Interviewer: The target is the ribonuclease P protein component from Propionibacteriales: MLPGPRRLKRPSDFGTTVRRGSRAATPTVVVHVGRSNLQDPPEFTRVGFVVSKKVGNAVTRNRVKRRLRHLASDLASPFVTDVVVRALPAAASEPQRLGDDLRDAWSRAFTKAASC

The starting design is a 69-residue minibinder: QDYEEFLESMNKIMYAAAGGDKKAYEKRFKKFKKLAKKLAKKDPEEADFYAFMMEFMDDRYEDFMAENA

In silico complex, binder last:
Amino acid sequence: MLPGPRRLKRPSDFGTTVRRGSRAATPTVVVHVGRSNLQDPPEFTRVGFVVSKKVGNAVTRNRVKRRLRHLASDLASPFVTDVVVRALPAAASEPQRLGDDLRDAWSRAFTKAASC
Amino acid sequence: QDYEEFLESMNKIMYAAAGGDKKAYEKRFKKFKKLAKKLAKKDPEEADFYAFMMEFMDDRYEDFMAENA
């Protein structure tokens, strides 16, 4: 579970990460990683989670979000930045893929972001 | 400019959330969605971005409603 200071909360930070960050997609998740040279970087990598309404009802979406937070807590952040993780409908229907997909998208997005 | 107006609409929602003002939250959320849809039509290349931001704010709305039920 991510503590409060490590949660990406502000709409502006979320928007910048999605709009100007590096993106990697899998069937179950999309990961956006902010640039490696942020002008005003946070003290710790912050992660924000978005679960589309298309994923399911509130119970299903909360379960997917909880699972993603747990999975992300085990992932290494090669540099300090902001990260946005978006669950797609397959995150609920094929939950067994979620761990591998998140690791794959996370790794690829960080690799792309490091070349900035 | 349009992006700054978009950010301000979200900031107004966050102010209502901080104050626990459910009526203001819902009113501002409706205005935000109208603005996001308008901007997506005006700039189709950014439509996916505006859709993501609407999903982000939907997620925050559910958290707010659960905490203020």

Where do they meet?

Designer: Binder helices 1 and 3 cover a nonpolar patch formed by the target's Pro11, Phe14, Gly15, Val18 and Val50, bordered by lysines and arginines. All structures and binding changes here are computed, not measured.

Interviewer: The first trial is M14H/D48E/D58E. Met14 touches target Pro11, Asp58 touches target Lys53, and Asp48 has no steady partner. What happens to binding?

Designer: It probably improves, making this the parent sequence, the one later changes build on. His14 keeps the proline contact, neither glutamate engages steadily, and binder Asn11 gains hydrogen bonds to target Ser12. No single change can be credited.

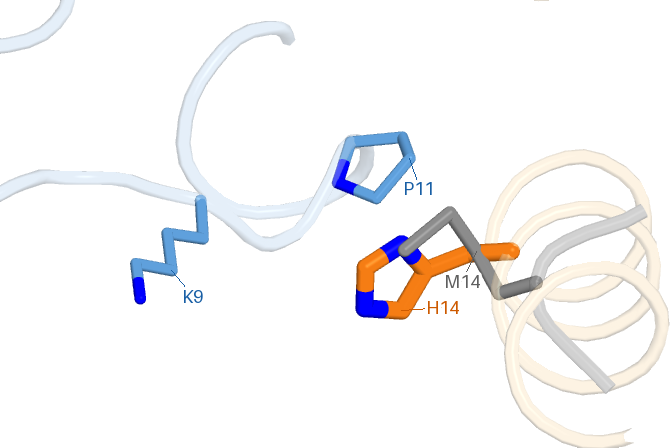
M14H beside target Lys9 and Pro11, with the old side chain gray, the new orange and target residues blue. The close-ups each come from a single predicted structure, whose polar contacts are dashed; a bond that most other predictions lack is treated as absent in the text.

Interviewer: In L7F/F52Y/D63Y, Leu7 starts against target Ser12, Phe52 against target Val18, Val50 and Arg86, and Asp63 is free. Better, worse or equivalent?

Designer: Predicted equivalent, so the parent sequence stays. Tyr52 hydrogen-bonds to target His32, while Phe7 and Tyr63 only graze the surface. The binder shifts and loses its Asn11 bonds, perhaps cancelling the gains.

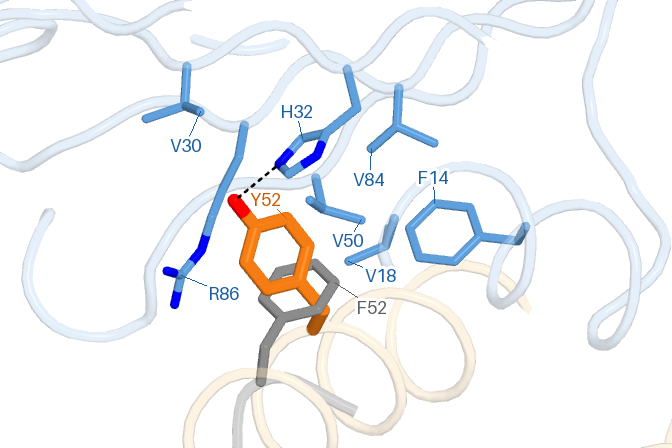
F52Y among target Phe14, Val18, His32, Val84 and Arg86.

Interviewer: F52E/E55P/F56Q replaces that same Phe52, along with Glu55, which grazes target Ser52, and Phe56, which covers target Pro11, Phe14 and Val50. Is it an improvement?

Designer: No, a large predicted regression, with no reliable placement of the binder. Polar groups probably suit the patch poorly, and proline may disrupt helix 3.

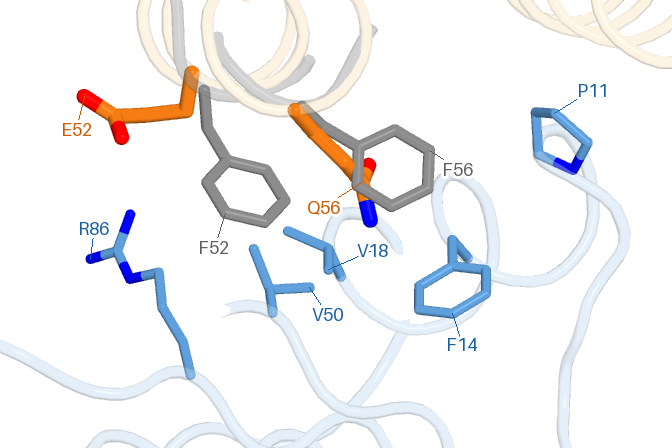
F52E/F56Q laid onto the earlier pose, near target Pro11, Phe14, Val18 and Val50.

Interviewer: Does binding get worse or better with F56L alone, on that same patch?

Designer: Most likely neither, so Phe56 stays. Leucine loses target Pro11 but still reaches Phe14 and Val50, which apparently suffices.

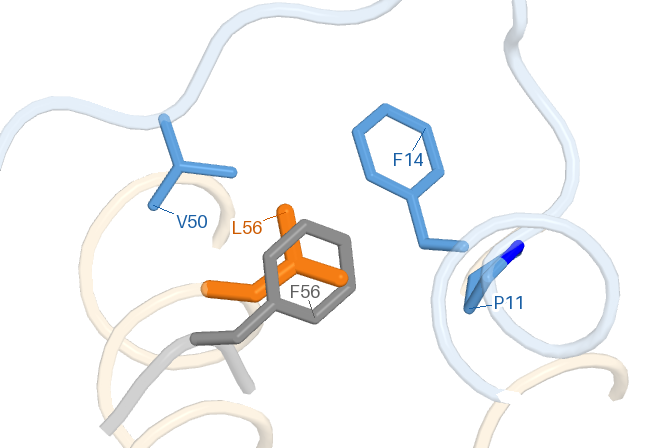
F56L with target Pro11, Phe14 and Val50.

Interviewer: What happens when F52G takes the ring away from target Val18, Val50 and Arg86?

Designer: Binding probably deteriorates. Glycine only skims the arginine, presumably leaving the valines less covered, and it tends to loosen helices.

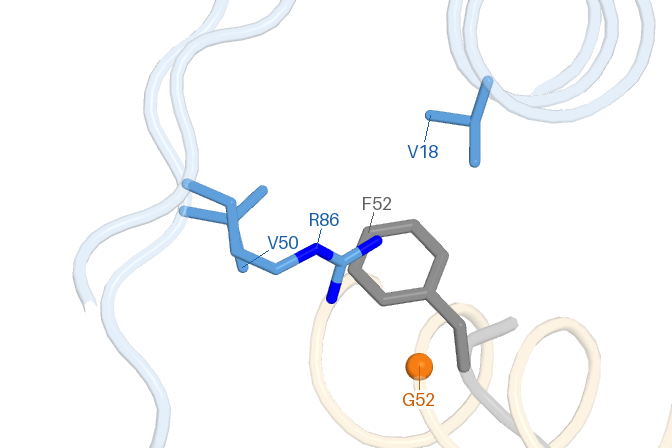
F52G with target Val18, Val50 and Arg86.

Interviewer: Evaluate M10Q/N11L/F49V. Met10 touches target Pro11, Asn11 bonds to target Ser12, and binder Phe49 lies over target Gly15, Val18 and Arg19.

Designer: A far worse binder in the prediction, with no dependable bound arrangement. Losing packing and hydrogen bonds together may be responsible.

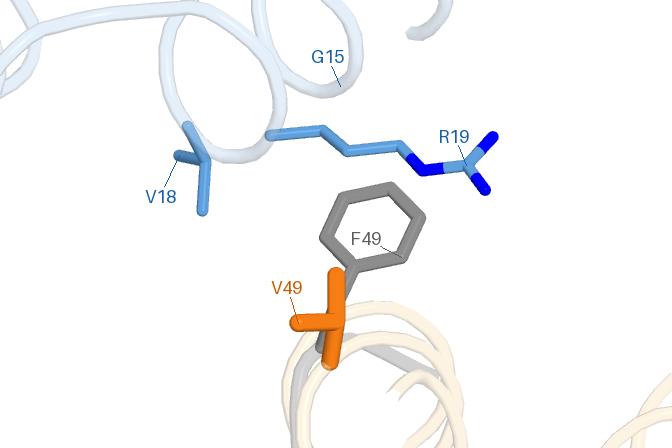
F49V laid onto the earlier pose, near target Gly15, Val18 and Arg19.

Interviewer: Asp59 scarcely reaches target Arg61. Is D59Q an improvement?

Designer: Yes, a predicted improvement, and it joins the parent sequence. Gln59 hydrogen-bonds to the backbone of target Val51. Its longer side chain can both donate and accept hydrogen bonds, which likely suits this strand.

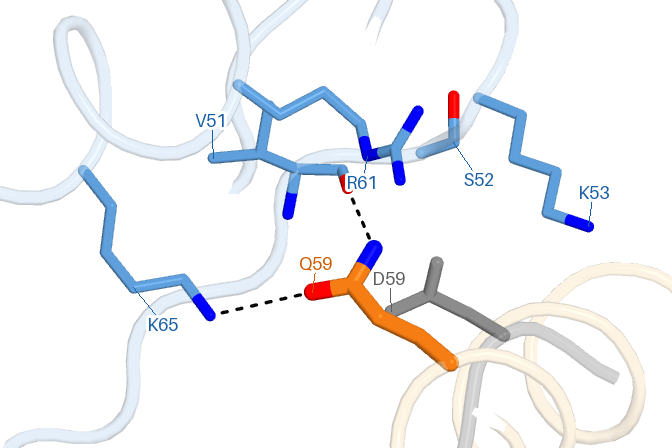
D59Q near target Val51, Ser52, Arg61 and Lys65.

Interviewer: Worse or better with L7Y/E46Y/F56V? Leu7 touches target Ser12, Glu46 pairs with target Arg19, and Phe56 covers the nonpolar patch.

Designer: Worse, most likely. Tyr7 bonds to the backbone of target Gly15, but Tyr46 gives up the salt bridge and Val56 reaches only target Val50. Those losses may outweigh the gains.

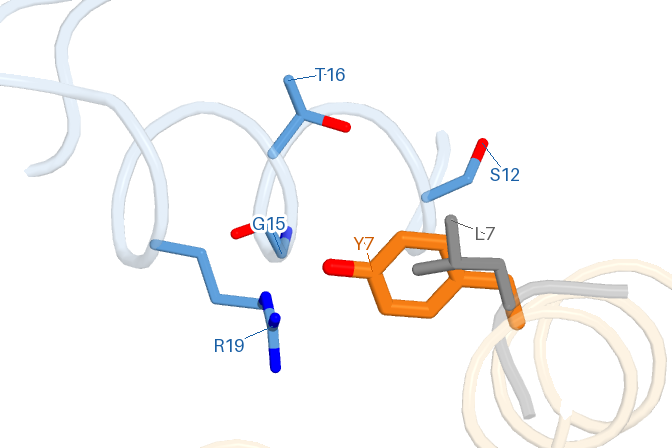
L7Y with target Ser12, Gly15, Thr16 and Arg19.

Interviewer: His14 now rests on target Lys9 and Pro11. What happens with H14T?

Designer: Binding probably deteriorates sharply. Threonine hardly reaches the proline, and binder Asn11 loses its bonds to target Ser12. A larger side chain here may steady that neighbouring network.

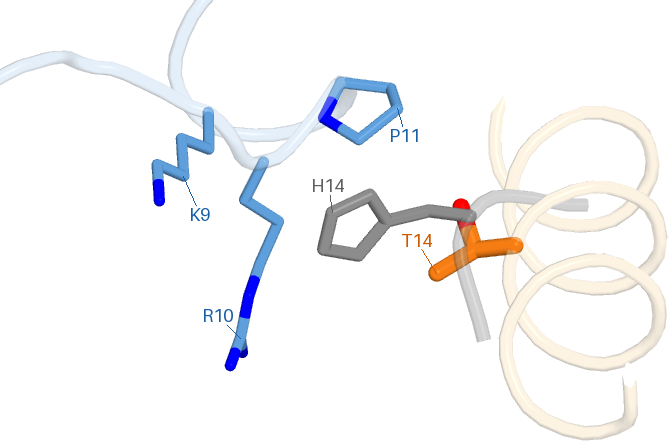
H14T with target Lys9, Arg10 and Pro11.

Interviewer: Evaluate N11D/H14W/F52I. These positions currently meet the target's Arg10 and Ser12, its Lys9 and Pro11, and its two valines and Arg86, respectively.

Designer: A better binder by prediction, and the new parent sequence. Asp11 keeps the serine bonds and adds a salt bridge to target Arg10, which binder Tyr15 also hydrogen-bonds. Trp14 spans target Lys9 through Pro11, and Ile52 retains target Val18 and Arg86. Charge pairing and a broader ring plausibly help, though this trial cannot separate them.

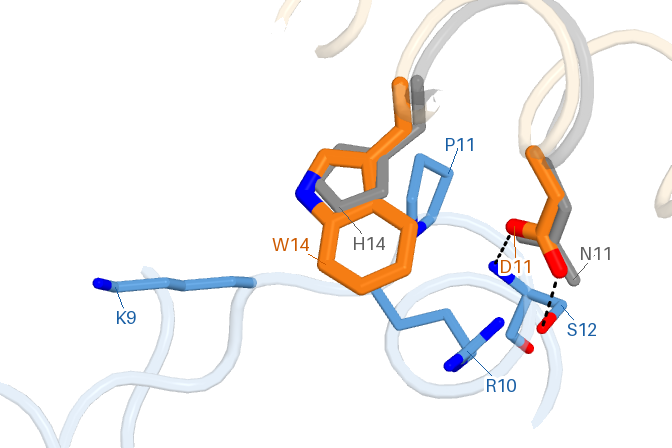
N11D/H14W with target Lys9, Arg10, Pro11 and Ser12.

Interviewer: W14Y/F49Y/E62D alters that tryptophan, the ring over target Gly15, and Glu62, which pairs with target Arg61. An improvement?

Designer: No, a predicted regression. All three keep their partners, so their own contacts don't explain it. Elsewhere, binder Tyr15 loses target Arg10 and binder Arg60 loses target Lys9, which may contribute.

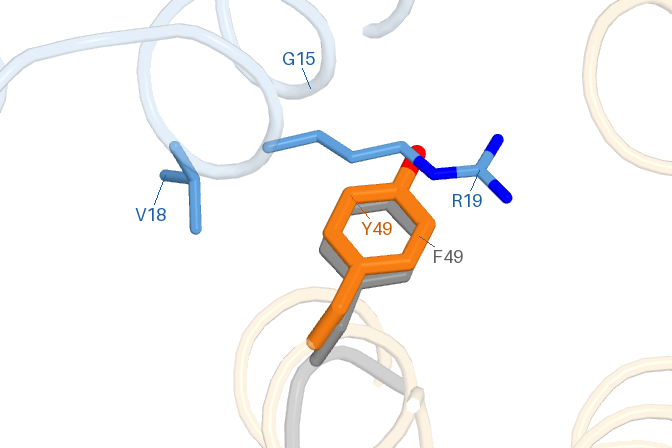
F49Y with target Gly15, Val18 and Arg19.

Interviewer: Worse or better with W14D, where the tryptophan lies along target Lys9, Arg10 and Pro11?

Designer: Worse, most likely. Asp14 touches only the proline, and binder Asp11 loses its salt bridge. Despite the positive neighbours, this position seems to need bulk more than charge.

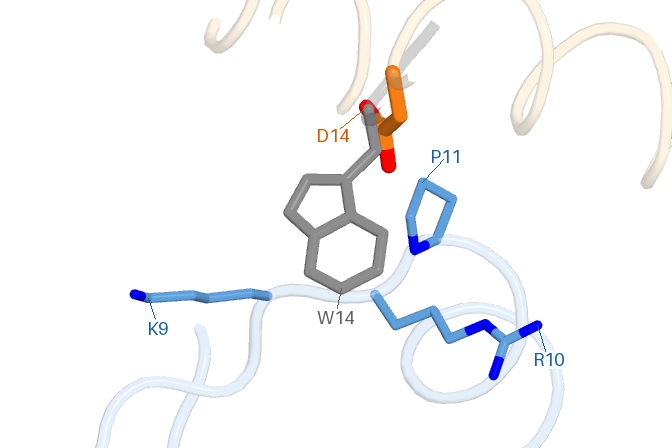
W14D with target Lys9, Arg10 and Pro11.

Interviewer: Phe56 still covers target Pro11, Phe14 and Val50. What happens with F56Y?

Designer: Binding probably improves, and Tyr56 enters the parent sequence. It keeps all three contacts, while binder Arg60 shifts its packing from target Lys9 to Pro11. The contacts offer no clear reason for the gain.

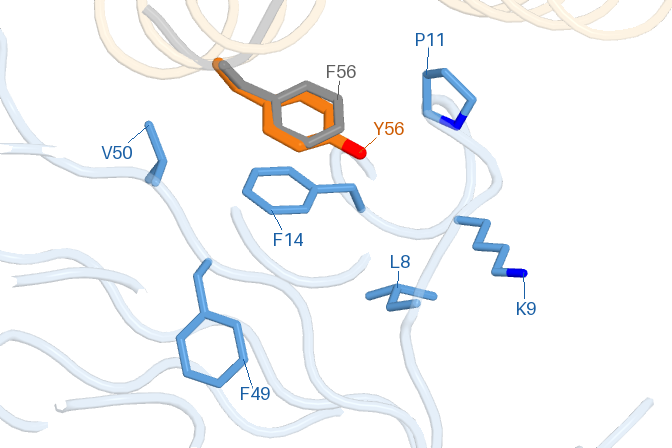
F56Y among target Leu8, Lys9, Pro11, Phe14 and Val50.

Interviewer: Evaluate D11N, which reverts the residue holding target Arg10 and Ser12.

Designer: A worse binder, the prediction says. Asn11 only brushes both, and binder Tyr15 loses its bond to the arginine. This lone change suggests that the negative charge holds the cluster together.

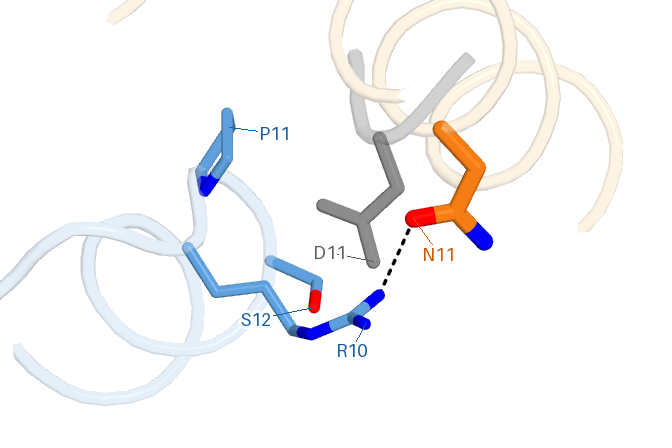
D11N with target Arg10, Pro11 and Ser12.

Interviewer: Binder Phe49 covers target Gly15, Val18 and Arg19. Is F49D an improvement?

Designer: No, a large predicted regression. Asp49 forms a salt bridge with target Arg23 but keeps only the valine of those three. Glycine leaves an open surface on the target helix, which a flat ring probably fills far better than a small charged group.

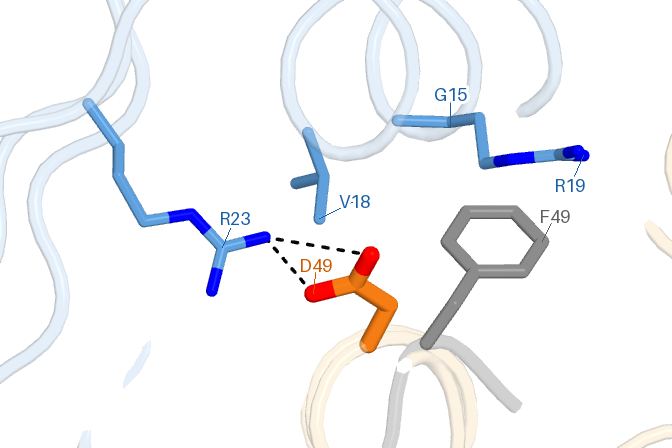
F49D with target Gly15, Val18, Arg19 and Arg23.

Interviewer: Glu62 now pairs with target Lys53 and Arg61. Worse or better with E62K?

Designer: Worse, most likely. Both salt bridges go, and Lys62 sits close to the arginine, where the like charges presumably repel.

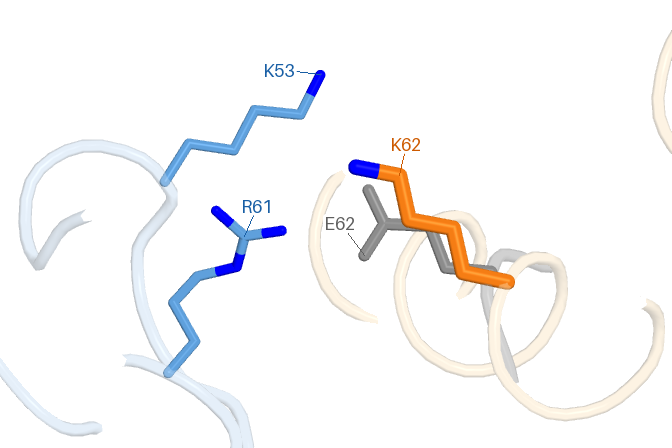
E62K with target Lys53 and Arg61.

Interviewer: What happens with D11W/W14Y/F49Y? Asp11 holds target Arg10 and Ser12, Trp14 spans target Lys9 through Pro11, and Phe49 covers target Gly15.

Designer: Binding probably deteriorates greatly. Trp11 finds no stable partner and Tyr14 loses target Lys9, though Tyr49 keeps its contacts. Losing the aspartate's network is a plausible contributor.

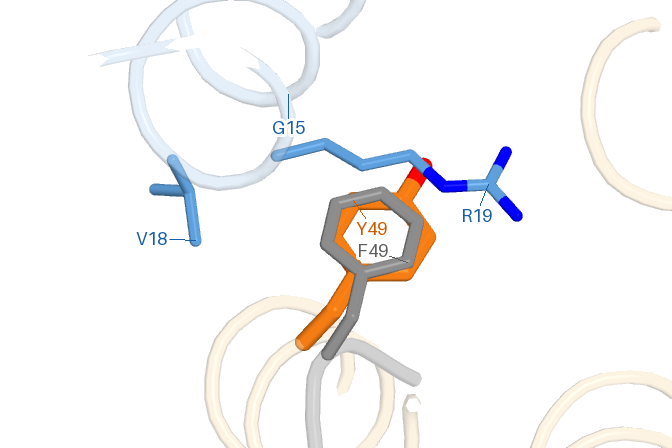
F49Y beside target Gly15, Val18 and Arg19.

Interviewer: Which design comes out best overall?

Designer: The one carrying N11D/M14W/D48E/F52I/F56Y/D58E/D59Q, predicted to bind far better than the start, with a confidently modelled interface: QDYEEFLESMDKIWYAAAGGDKKAYEKRFKKFKKLAKKLAKKDPEEAEFYAIMMEYMEQRYEDFMAENA

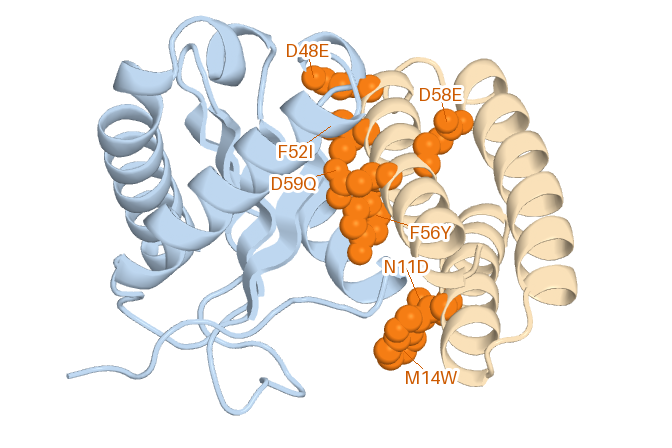
The final complex, with the target pale blue, the binder pale orange and side chains that differ from the start as orange spheres.

Interviewer: What does this target want from a binder?

Designer: The predictions favor a nonpolar centre with acidic edges. On binder helix 3, that means phenylalanine at 49 over target Gly15, a substantial hydrophobic residue at 52 against target Val18, and tyrosine at 56, ahead of phenylalanine or leucine. Glutamine at 59 reaches the target's strand backbone.

On helix 1, they favor aspartate at 11 for target Arg10 and Ser12, beside a large ring such as tryptophan at 14. Glutamate at binder position 62 meets target Lys53 and Arg61.

They disfavor small side chains at 14, glycine at 52, loss of the charge at 11 and a positive charge at 62. Although the site is rich in positive residues, they also disfavor trading the rings at 14 or 49 for aspartate.